The target is a DUF370 domain-containing protein from a Clostridiaceae bacterium, possibly one domain of it: MAMYVNIGADIVMSAKNIIGVFDLDLLSAESVQPTNLKLLKMYEDSGFLHIIGDKIPRMAVLTLTGVWLSPLSPETLRQRLEKS
The binder is a nanobody, a single antibody domain that binds through three loops, CDR1 to CDR3, and it began as: QVQLQESGGGLVQPGGSLRLSCAASGRNSVSLYGGWFRQAPGKGREFVASIRVINGKTDYTDSVKGRFTISRDNAKNTMYLQMNNLKPEDTATYYCARSLLTLGVYDEEEYDHWGQGTQVTVSS

Co-folded model of the target and the binder:
């Protein structure tokens, strides 16, 4: 498990700060009022939602300092976390 | 600060077509939701169409279904409204809008950024 990980656009953080990951492609597939969308909106309204880079985000990384929208896929992040 | 610029409006005869464009520029110009609204003289601004950027899901007000198509070119950071079979009742100022997130695509209050508007006039 890597101690530090790049979560996109040269944003590097301690892996211990990562609480969870949302796949943004799956948010678009939900047919019911999305609980995860409301959570992301709450972070945006409070000023703790961060956009990484200029590309379309594919994941939202929930961290101790807020939520980070990244163009990396959840699978790419998982692979980076597993490197030793 | 993101900036939106509409183009493609004009005068057209009934049955004609126009394609509106909405180019986005500026830092942090990422959005997941885009929309078109319109305002006829003396009326409130009303929803026309929306698109979710990630999966391309679209929604339309009933009066334009089958005639209007919203689309997006992510490489150009540009959103379009193709308007076919135009009718006099489509005459309005058309506004593009975008938001990172929205809880309701029909609600103008949910969109964070707006263009200046482009006039579409459908008349003989």
């Amino acid at each position: 498990m890597a101690m530090y990980v790049n979560i996109g656009a040269d944003i590097v953080m301690s892996a211990k700060n990562i609480i969870g990951v949302f796949d943004l492609d799956l948010l678009s597939a939900e047919s019911v009022q999305p609980t995860n969308l409301k959570l992301l909106k709450m972070y945006e309204d409070s000023g703790f939602l961060h956009i990484i880079g200029d590309k379309i985000p594919r994941m939202a990384v929930l961290t101790l300092t807020g939520v980070w929208l990244s163009p990396l896929s959840p699978e790419t992040l998982r692979q980076r976390l597993e490197k030793s | 600060q993101v900036q939106l610029q509409e183009s493609g409006g004009g005068l057209v005869q009934p049955g004609g077509s126009l394609r509106l464009s909405c180019a986005a520029s500026g830092r942090n110009s990422v959005s997941l939701y885009g929309g078109w609204f319109r305002q006829a003289p003396g009326k409130g601004r009303e929803f026309v169409a929306s698109i979710r950027v990630i999966n391309g899901k679209t929604d339309y007000t009933d009066s334009v279904k089958g005639r209007f198509t919203i689309s997006r070119d992510n490489a150009k950071n540009t959103m379009y409204l193709q308007m076919n079979n135009l009718k006099p009742e489509d005459t309005a100022t058309y506004y593009c809008a975008r938001s990172l997130l929205t809880l309701g695509v029909y609600d103008e209050e949910e969109y964070d950024h707006w263009g200046q508007g482009t006039q579409v006039t459908v008349s003989s």

Both chains are numbered sequentially as shown, not by an antibody scheme. The structures and the binding effects described here were computed, not measured, and could be wrong.

The site combined a greasy patch with charged edges. Leu24, Asp25, Leu37, Leu40, Lys41 and Glu44 of the target lay in helices, Ile51 and Leu69 in strands, and Leu27, Ser28, Ala29, Ile56 and Pro57 in loops. In the starting model, the binder's CDR1 residues Val30 and Leu32 met the loop around Pro57. Its CDR2 residues Arg52 to Asn55 ran along Leu24, Asp25, Ser28 and Ile56. From CDR3, Leu100 reached Ile51 and Leu69, while Leu101 and Leu103 covered Leu37 and Lys41. The binder's Asp112 sat near Glu44, a pairing of two negative charges.

## Variant 1: threonine in place of Tyr33

Tyr33, in CDR1, made only light contact with the target's Leu37. The mutation replaced a large aromatic side chain with a small polar one. Predicted binding was reduced, and the parent sequence stayed as it was. The variant's model was too uncertain to read contacts from, but lost aromatic surface may have contributed.

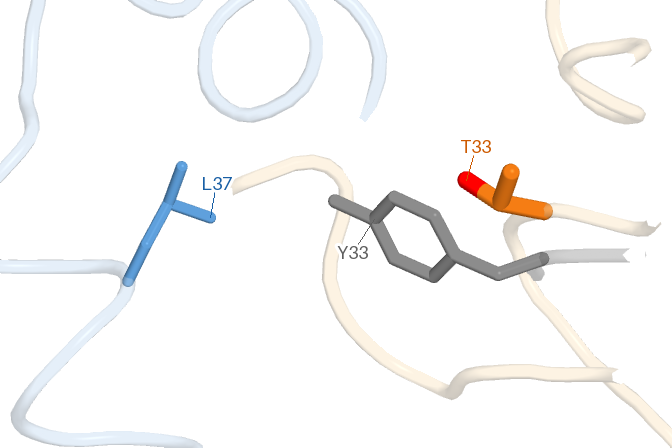
Threonine in place of Tyr33, with the old side chain in gray, the new one in orange and the target's Leu37 in blue. Here and below, any dashes link polar atoms that lie close in one sampled model; only those that persist from model to model count as bonds in the text.

## Variant 2: glutamate in place of Leu100

Leu100, in CDR3, rested against the target's Glu44, Ile51 and Leu69. The mutation put a negative charge there. It was predicted to be severely damaging and was not kept. No reliable placement emerged, but a charge suits neither nonpolar Ile51 and Leu69 nor negative Glu44, which probably explains the result.

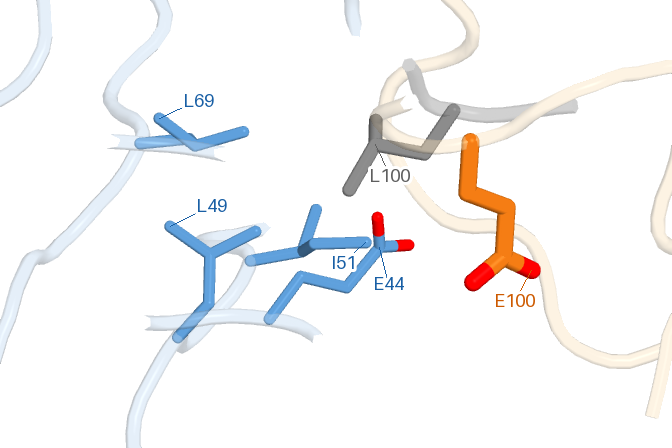
Glutamate in place of Leu100, laid onto the earlier design's pose, with the target's Glu44, Leu49, Ile51 and Leu69.

## Variant 3: mutations at Val30, Leu101 and Leu103

This variant had leucine in place of Val30, threonine in place of Leu101 and glycine in place of Leu103. Val30 touched the target's Ile51, Asp54 and Pro57. Leu101 lay on Leu37, Leu40 and Lys41 and made a hydrogen bond to Lys41 through its own backbone; Leu103 covered Leu37, Lys38 and Lys41. Together, the changes were predicted to weaken binding greatly, and the parent sequence was retained. The interface could not be modelled dependably. Less nonpolar surface in CDR3 was a plausible cause, but the three effects could not be separated.

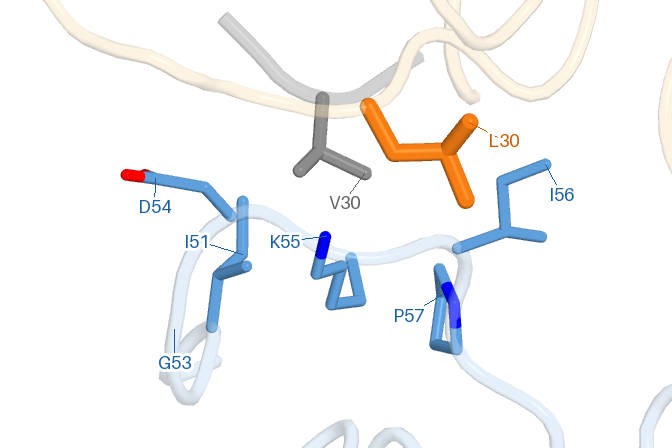
Leucine in place of Val30, laid onto the earlier design's pose, with the target's Ile51, Gly53, Asp54, Lys55, Ile56 and Pro57.

## Variant 4: mutations at Tyr33 and Ile54

Phenylalanine in place of Tyr33 was combined with asparagine in place of Ile54. Tyr33 grazed the target's Leu37, and Ile54, in CDR2, sat against Leu24 and Asp25. Predicted binding was essentially unchanged, so neither mutation was carried forward. Phe33 kept the light touch on Leu37. Asn54 stayed near Leu24 and Asp25, adding hydrogen bonds to Asp25 and to the backbone of Pro57, while Leu100 lost its contact with Glu44. The new polar contacts may have offset the loss of nonpolar surface.

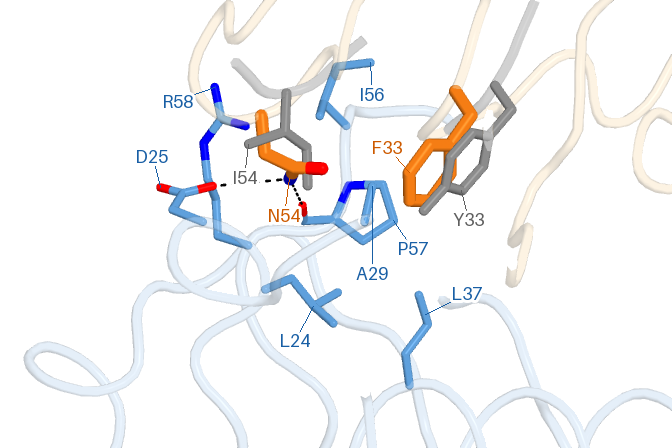
Asparagine in place of Ile54 and phenylalanine in place of Tyr33, with the target's Leu24, Asp25, Leu37 and Pro57 among the residues drawn.

## Variant 5: isoleucine in place of Val30

Val30 touched the target's Ile51, Asp54 and Pro57, and the mutation lengthened its nonpolar side chain slightly. It was predicted to be tolerated, without a gain, and the parent sequence stood. Ile30 kept Ile51 and Asp54 but exchanged Pro57 for Lys55. The similar character of the two side chains probably accounts for the small effect.

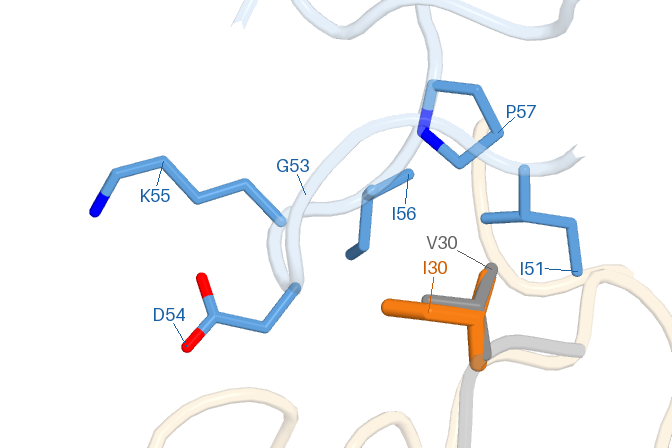
Isoleucine in place of Val30, with the target's Ile51, Gly53, Asp54, Lys55, Ile56 and Pro57.

## Variant 6: glycine in place of Leu100

The parent's Leu100 still met Glu44, Ile51 and Leu69 of the target. Here its side chain was removed altogether, with no charge added. The mutation was predicted to diminish binding, and was dropped. Its contacts could not be modelled with confidence, but the missing nonpolar side chain likely left Ile51 and Leu69 less well covered.

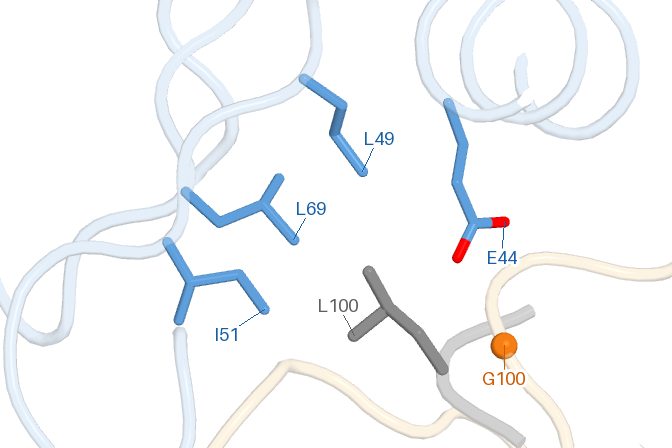
Glycine in place of Leu100, laid onto the earlier design's pose, with the target's Glu44, Leu49, Ile51 and Leu69.

## Variant 7: valine in place of Ile54

Ile54 touched the target's Leu24 and Asp25; valine offered a slightly smaller nonpolar side chain. Predicted binding was about the same, and Ile54 remained in the parent sequence. Val54 kept Asp25 but lost Leu24, a modest change in keeping with the modest difference in size.

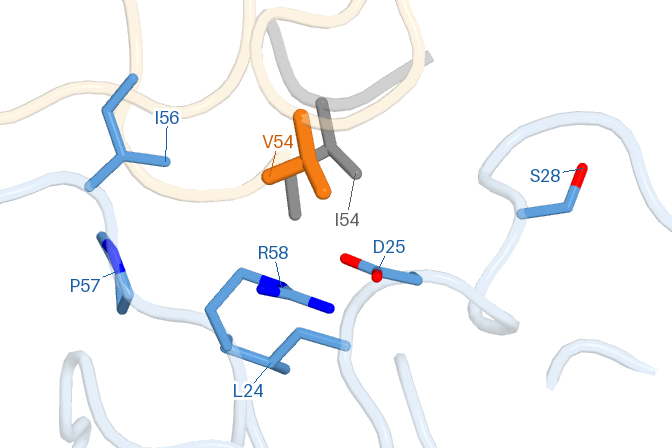
Valine in place of Ile54, with the target's Leu24, Asp25, Ser28, Ile56, Pro57 and Arg58.

## Variant 8: mutations at Tyr33, Arg52 and Leu101

Valine in place of Tyr33, tyrosine in place of Arg52 and asparagine in place of Leu101 were tried together. Tyr33 brushed the target's Leu37, Arg52 lay against Ser28, and Leu101 covered Leu37, Leu40 and Lys41 while its backbone bonded to Lys41. The combination was predicted to be highly damaging and was rejected. With no trustworthy view of the new contacts, blame could not be assigned, though a polar residue at 101 fitted its nonpolar neighbors poorly.

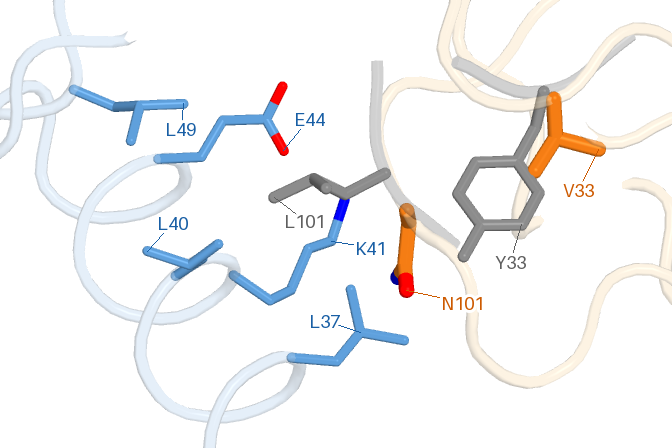
Asparagine in place of Leu101 and valine in place of Tyr33, laid onto the earlier design's pose, with the target's Leu37, Leu40, Lys41, Glu44 and Leu49.

## Variant 9: glutamine in place of Glu110

Glu110, in CDR3, came just within reach of the target's Lys41. The mutation kept a similar size but removed the negative charge. It was predicted to weaken binding greatly, so Glu110 was kept. Losing a favorable charge pairing with Lys41 may have mattered, but so slight a contact does not fully explain so large a drop, and the variant's own contacts were unclear.

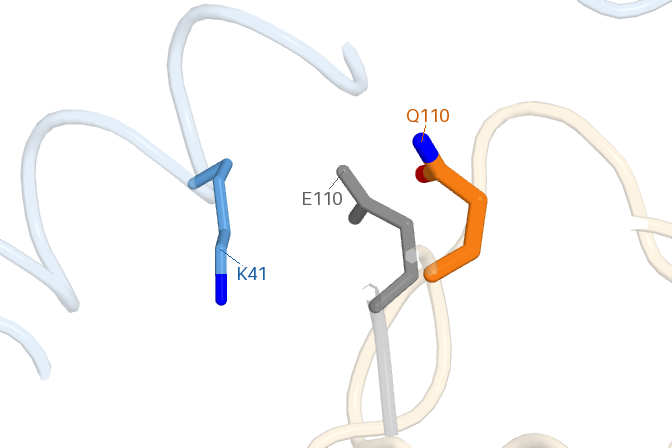
Glutamine in place of Glu110, with the target's Lys41.

## Variant 10: mutations at Arg52, Ile54 and Lys57

All three mutations fell in CDR2: isoleucine in place of Arg52, asparagine in place of Ile54 and arginine in place of Lys57. Arg52 lay on the target's Ser28, Ile54 met Leu24 and Asp25, and Lys57 had no steady contact. Predicted binding was improved, and all three entered the parent sequence. Ile52 now touched Leu27, Ser28 and Ala29. Asn54 kept Leu24 and formed hydrogen bonds to Asp25 and the backbone of Pro57, while Arg57 bonded to the backbone of Leu27. Unchanged Asn55 gained bonds to the backbones of Asp25 and Leu27. Better-matched nonpolar and polar contacts probably helped, but the gain belonged to the set.

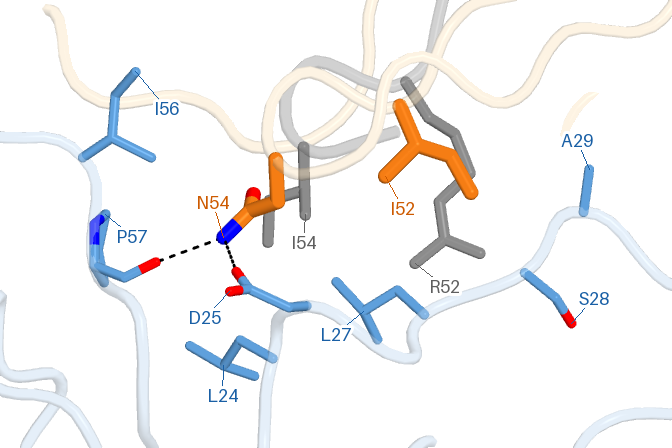
Asparagine in place of Ile54 and isoleucine in place of Arg52, with the target's Leu24, Asp25, Leu27, Ser28, Ala29, Ile56 and Pro57.

## Variant 11: glutamine in place of Leu101

In the new parent sequence, Leu101 still covered the target's Leu37, Leu40 and Lys41. Glutamine was tested there alone. The mutation was predicted to be severely damaging, and Leu101 was retained. No firm contacts could be assigned to Gln101; a polar side chain facing Leu37 and Leu40 was the likely problem.

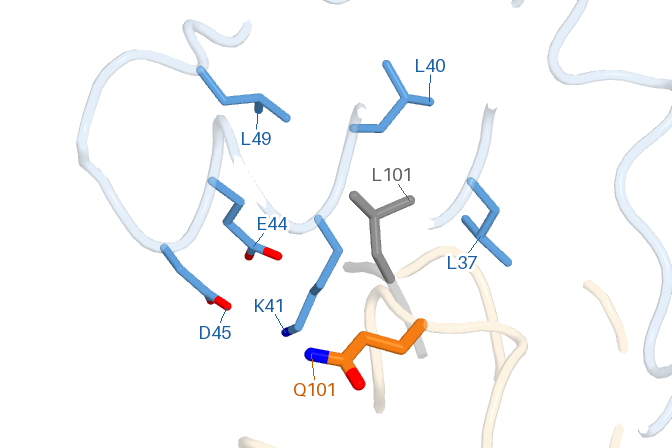
Glutamine in place of Leu101, laid onto the earlier design's pose, with the target's Leu37, Leu40, Lys41, Glu44, Asp45 and Leu49.

## Variant 12: mutations at Tyr33, Asn54 and Gly104

Glycine in place of Tyr33, histidine in place of Asn54 and proline in place of Gly104 were combined. Tyr33 now lay against the target's Leu27, Asn54 held Leu24, Asp25 and the Pro57 backbone, and Gly104, in CDR3, skimmed Gln33. Predicted binding was sharply reduced, leaving the parent sequence unchanged. The new interface was unresolved. Loss of the aromatic ring at 33 may have contributed, but the trio did not isolate it.

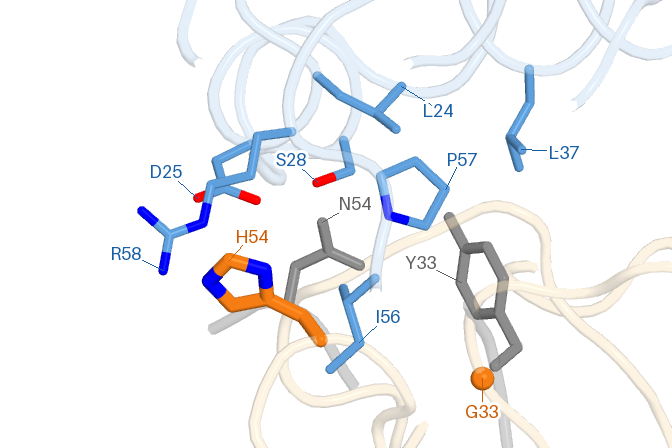
Histidine in place of Asn54 and glycine in place of Tyr33, with the target's Leu24, Asp25, Leu37 and Pro57 among the residues drawn.

## Variant 13: mutations at Gly104 and Tyr106

Asparagine in place of Gly104 was paired with arginine in place of Tyr106. Gly104 made marginal contact with the target's Gln33, and Tyr106, also in CDR3, had no steady contact. The pair was predicted to boost binding, and both mutations were carried forward. Yet Asn104 only skirted Ser31, and Arg106 still touched nothing consistently. The contacts did not explain the gain or divide it between the two.

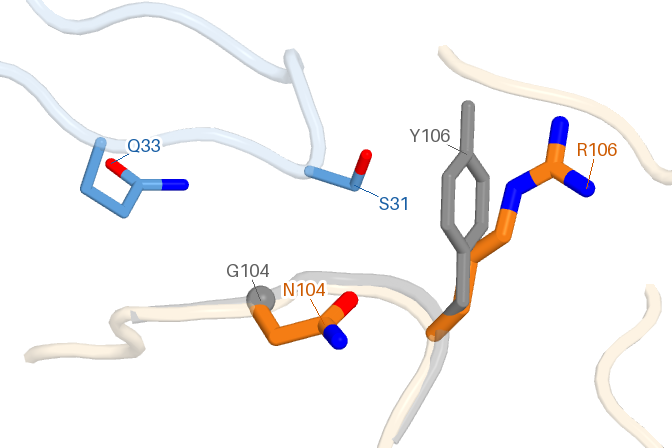
Asparagine in place of Gly104 and arginine in place of Tyr106, with the target's Ser31 and Gln33.

## Variant 14: mutations at Asn54, Thr102 and Asn104

This variant carried aspartate in place of Asn54, alanine in place of Thr102 and serine in place of Asn104. Asn54 was bonded to the backbone of the target's Pro57, Thr102 lightly met Gln33 and Leu37, and Asn104 lay at the fringe of Ser31. Together they were predicted to weaken binding, and the parent sequence was kept. Asp54 now stood near Asp25, Ala102 kept only Leu37, and Ser104 had no steady contact. Leu101 gained Leu37, but Leu32 and Ile52 lost Leu27, and Asn55 lost its bond to the Asp25 backbone. Repulsion between the two aspartates was a likely contributor, though not an isolated one.

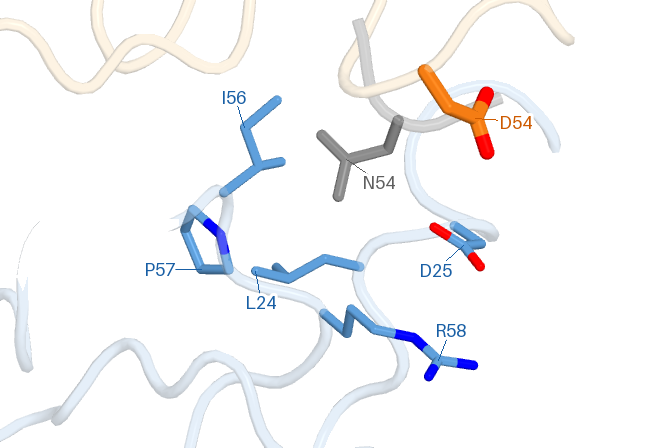
Aspartate in place of Asn54, with the target's Leu24, Asp25, Ile56, Pro57 and Arg58.

## Variant 15: mutations at Asn55, Leu100 and Asn104

Histidine in place of Asn55, isoleucine in place of Leu100 and leucine in place of Asn104 were introduced together. Asn55 was bonded to the backbones of the target's Asp25 and Leu27, Leu100 touched Glu44, Ile51 and Leu69, and Asn104 skimmed Ser31. Predicted binding fell steeply, and none of the three was kept. His55 retained only the Leu27 bond, Ile100 only Ile51, and Leu104 nothing steady. Leu32, Tyr33 and Ile52 also lost Leu27, outweighing new hydrogen bonds from Asn54 to Asp25 and from the Leu101 backbone to Lys41. The broad loss of contacts fitted the outcome without singling out one mutation.

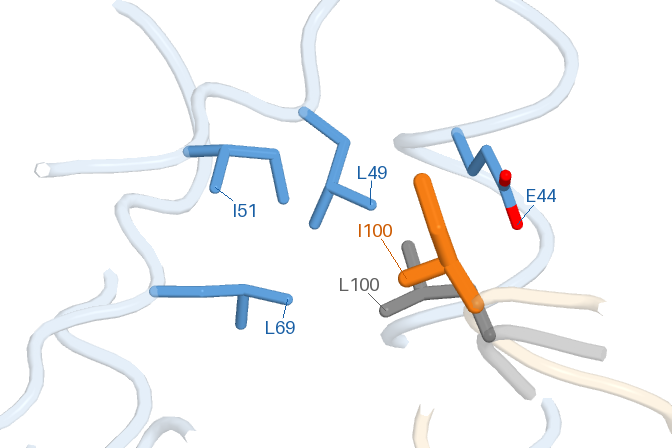
Isoleucine in place of Leu100, with the target's Glu44, Leu49, Ile51 and Leu69.

## Variant 16: histidine in place of Asn54

Here histidine was tested at position 54 by itself, where Asn54 was bonded to the backbone of the target's Pro57. The mutation was predicted to be damaging, and Asn54 stayed. His54 actually met Leu24, Asp25 and Ile56 and bonded to the Leu24 backbone, but the Pro57 bond was gone and Leu32 lost Leu27. The contacts alone did not settle why the exchange was unfavorable; the bulkier ring may have fitted less well.

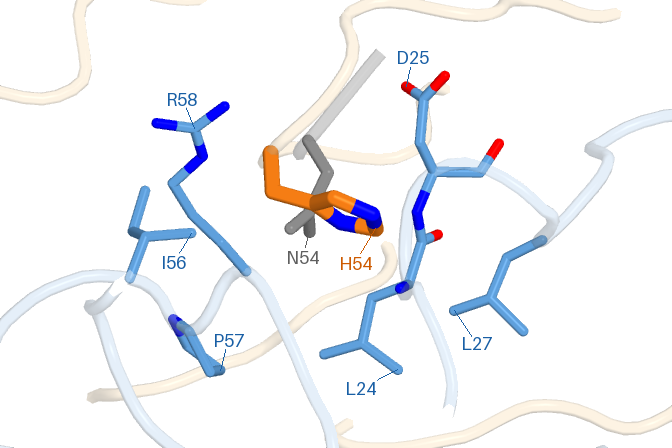
Histidine in place of Asn54, with the target's Leu24, Asp25, Leu27, Ile56, Pro57 and Arg58.

## Variant 17: threonine in place of Ser99

Ser99, at the start of CDR3, had no steady contact with the target. Threonine kept the hydroxyl group and added a methyl group. The mutation was predicted to be advantageous and joined the parent sequence. Thr99 did not touch the target either, and Tyr33 lost its contact with Leu27, so the contacts left the gain unexplained.

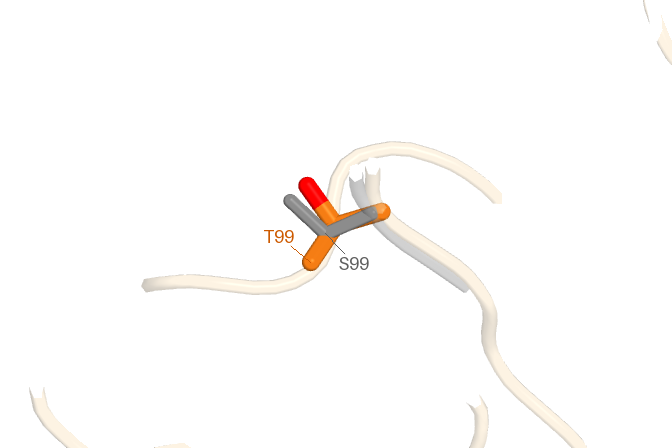
Threonine in place of Ser99, with no target residue close enough to be drawn.

## Variant 18: mutations at Ile52 and Arg57

Leucine in place of Ile52 was paired with serine in place of Arg57. Ile52 lay on the target's Leu27, Ser28 and Ala29, and Arg57 lightly touched Leu27 and Ser28. Predicted binding was unchanged, and the parent sequence was kept. Leu52 held the same three residues, and Ser57 bonded to the Ala29 backbone. Asn54 exchanged its contacts with Leu24's side chain and the Pro57 backbone for bonds to Asp25 and the Leu24 backbone; Asp59 gained Ala29 while Leu32 lost Leu27. These gains and losses may have balanced.

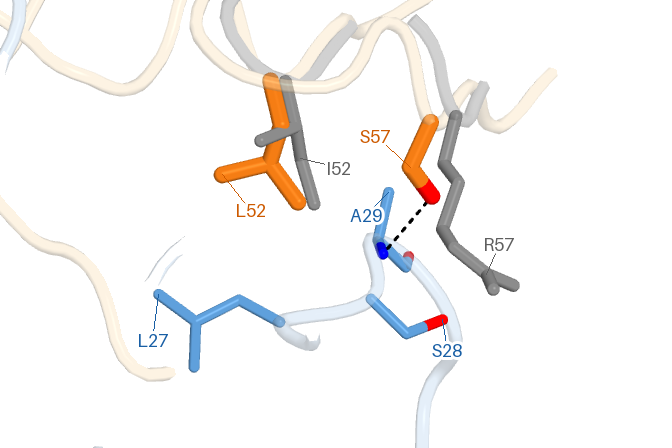
Leucine in place of Ile52 and serine in place of Arg57, with the target's Leu27, Ser28 and Ala29.

## The resulting design

The best design was therefore the parent sequence from Variant 17, with Ile52, Asn54, Arg57, Thr99, Asn104 and Arg106 replacing the starting residues: QVQLQESGGGLVQPGGSLRLSCAASGRNSVSLYGGWFRQAPGKGREFVASIIVNNGRTDYTDSVKGRFTISRDNAKNTMYLQMNNLKPEDTATYYCARTLLTLNVRDEEEYDHWGQGTQVTVSS

Its predicted binding was far better than the starting design's, although its modelled interface was only moderately certain.

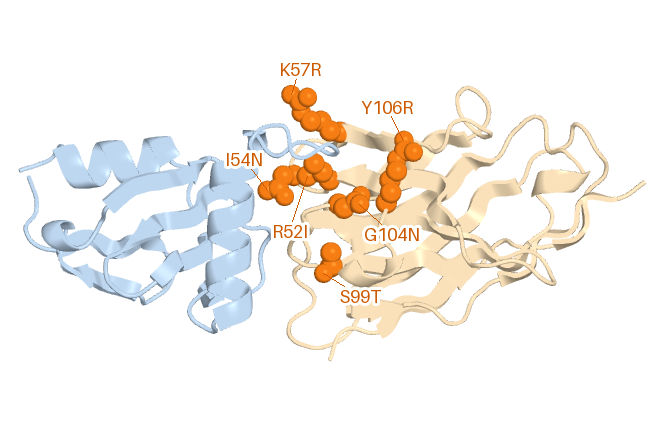
The whole final complex, with the target in pale blue, the binder in pale orange and the side chains that differ from the start as orange spheres.

## What this target wants from a binder

The predictions favored a nonpolar core in CDR3. Leucine at 100 faced Ile51 and Leu69, and both glutamate and glycine there were unfavorable when tested alone. Leucine at 101 covered Leu40 and Lys41; glutamine alone was strongly unfavorable, and the combinations with threonine or asparagine also did badly. Leu103 lay along Leu37, Lys38 and Lys41, but its replacement was never tested alone.

In CDR1, position 30 accepted valine or isoleucine against Ile51. An aromatic residue seemed preferable at 33: threonine alone was unfavorable, whereas phenylalanine was tolerated alongside Asn54.

In CDR2, isoleucine or leucine at 52 suited Leu27, Ser28 and Ala29. Position 54 accepted isoleucine, valine or asparagine, but histidine was unfavorable, and aspartate risked repulsion from Asp25. Asn55 was worth keeping for its bonds to the target's backbone, though the evidence against histidine there came from a combination.

Glu110 was best left negative near Lys41. The benefits linked to Thr99 and to the Asn104 and Arg106 pair remained useful predictions without a contact-based explanation. Overall, the predictions favored nonpolar side chains over the greasy patch, polar ones where they could reach the target's backbone, and no added negative charge beside Asp25 or Glu44.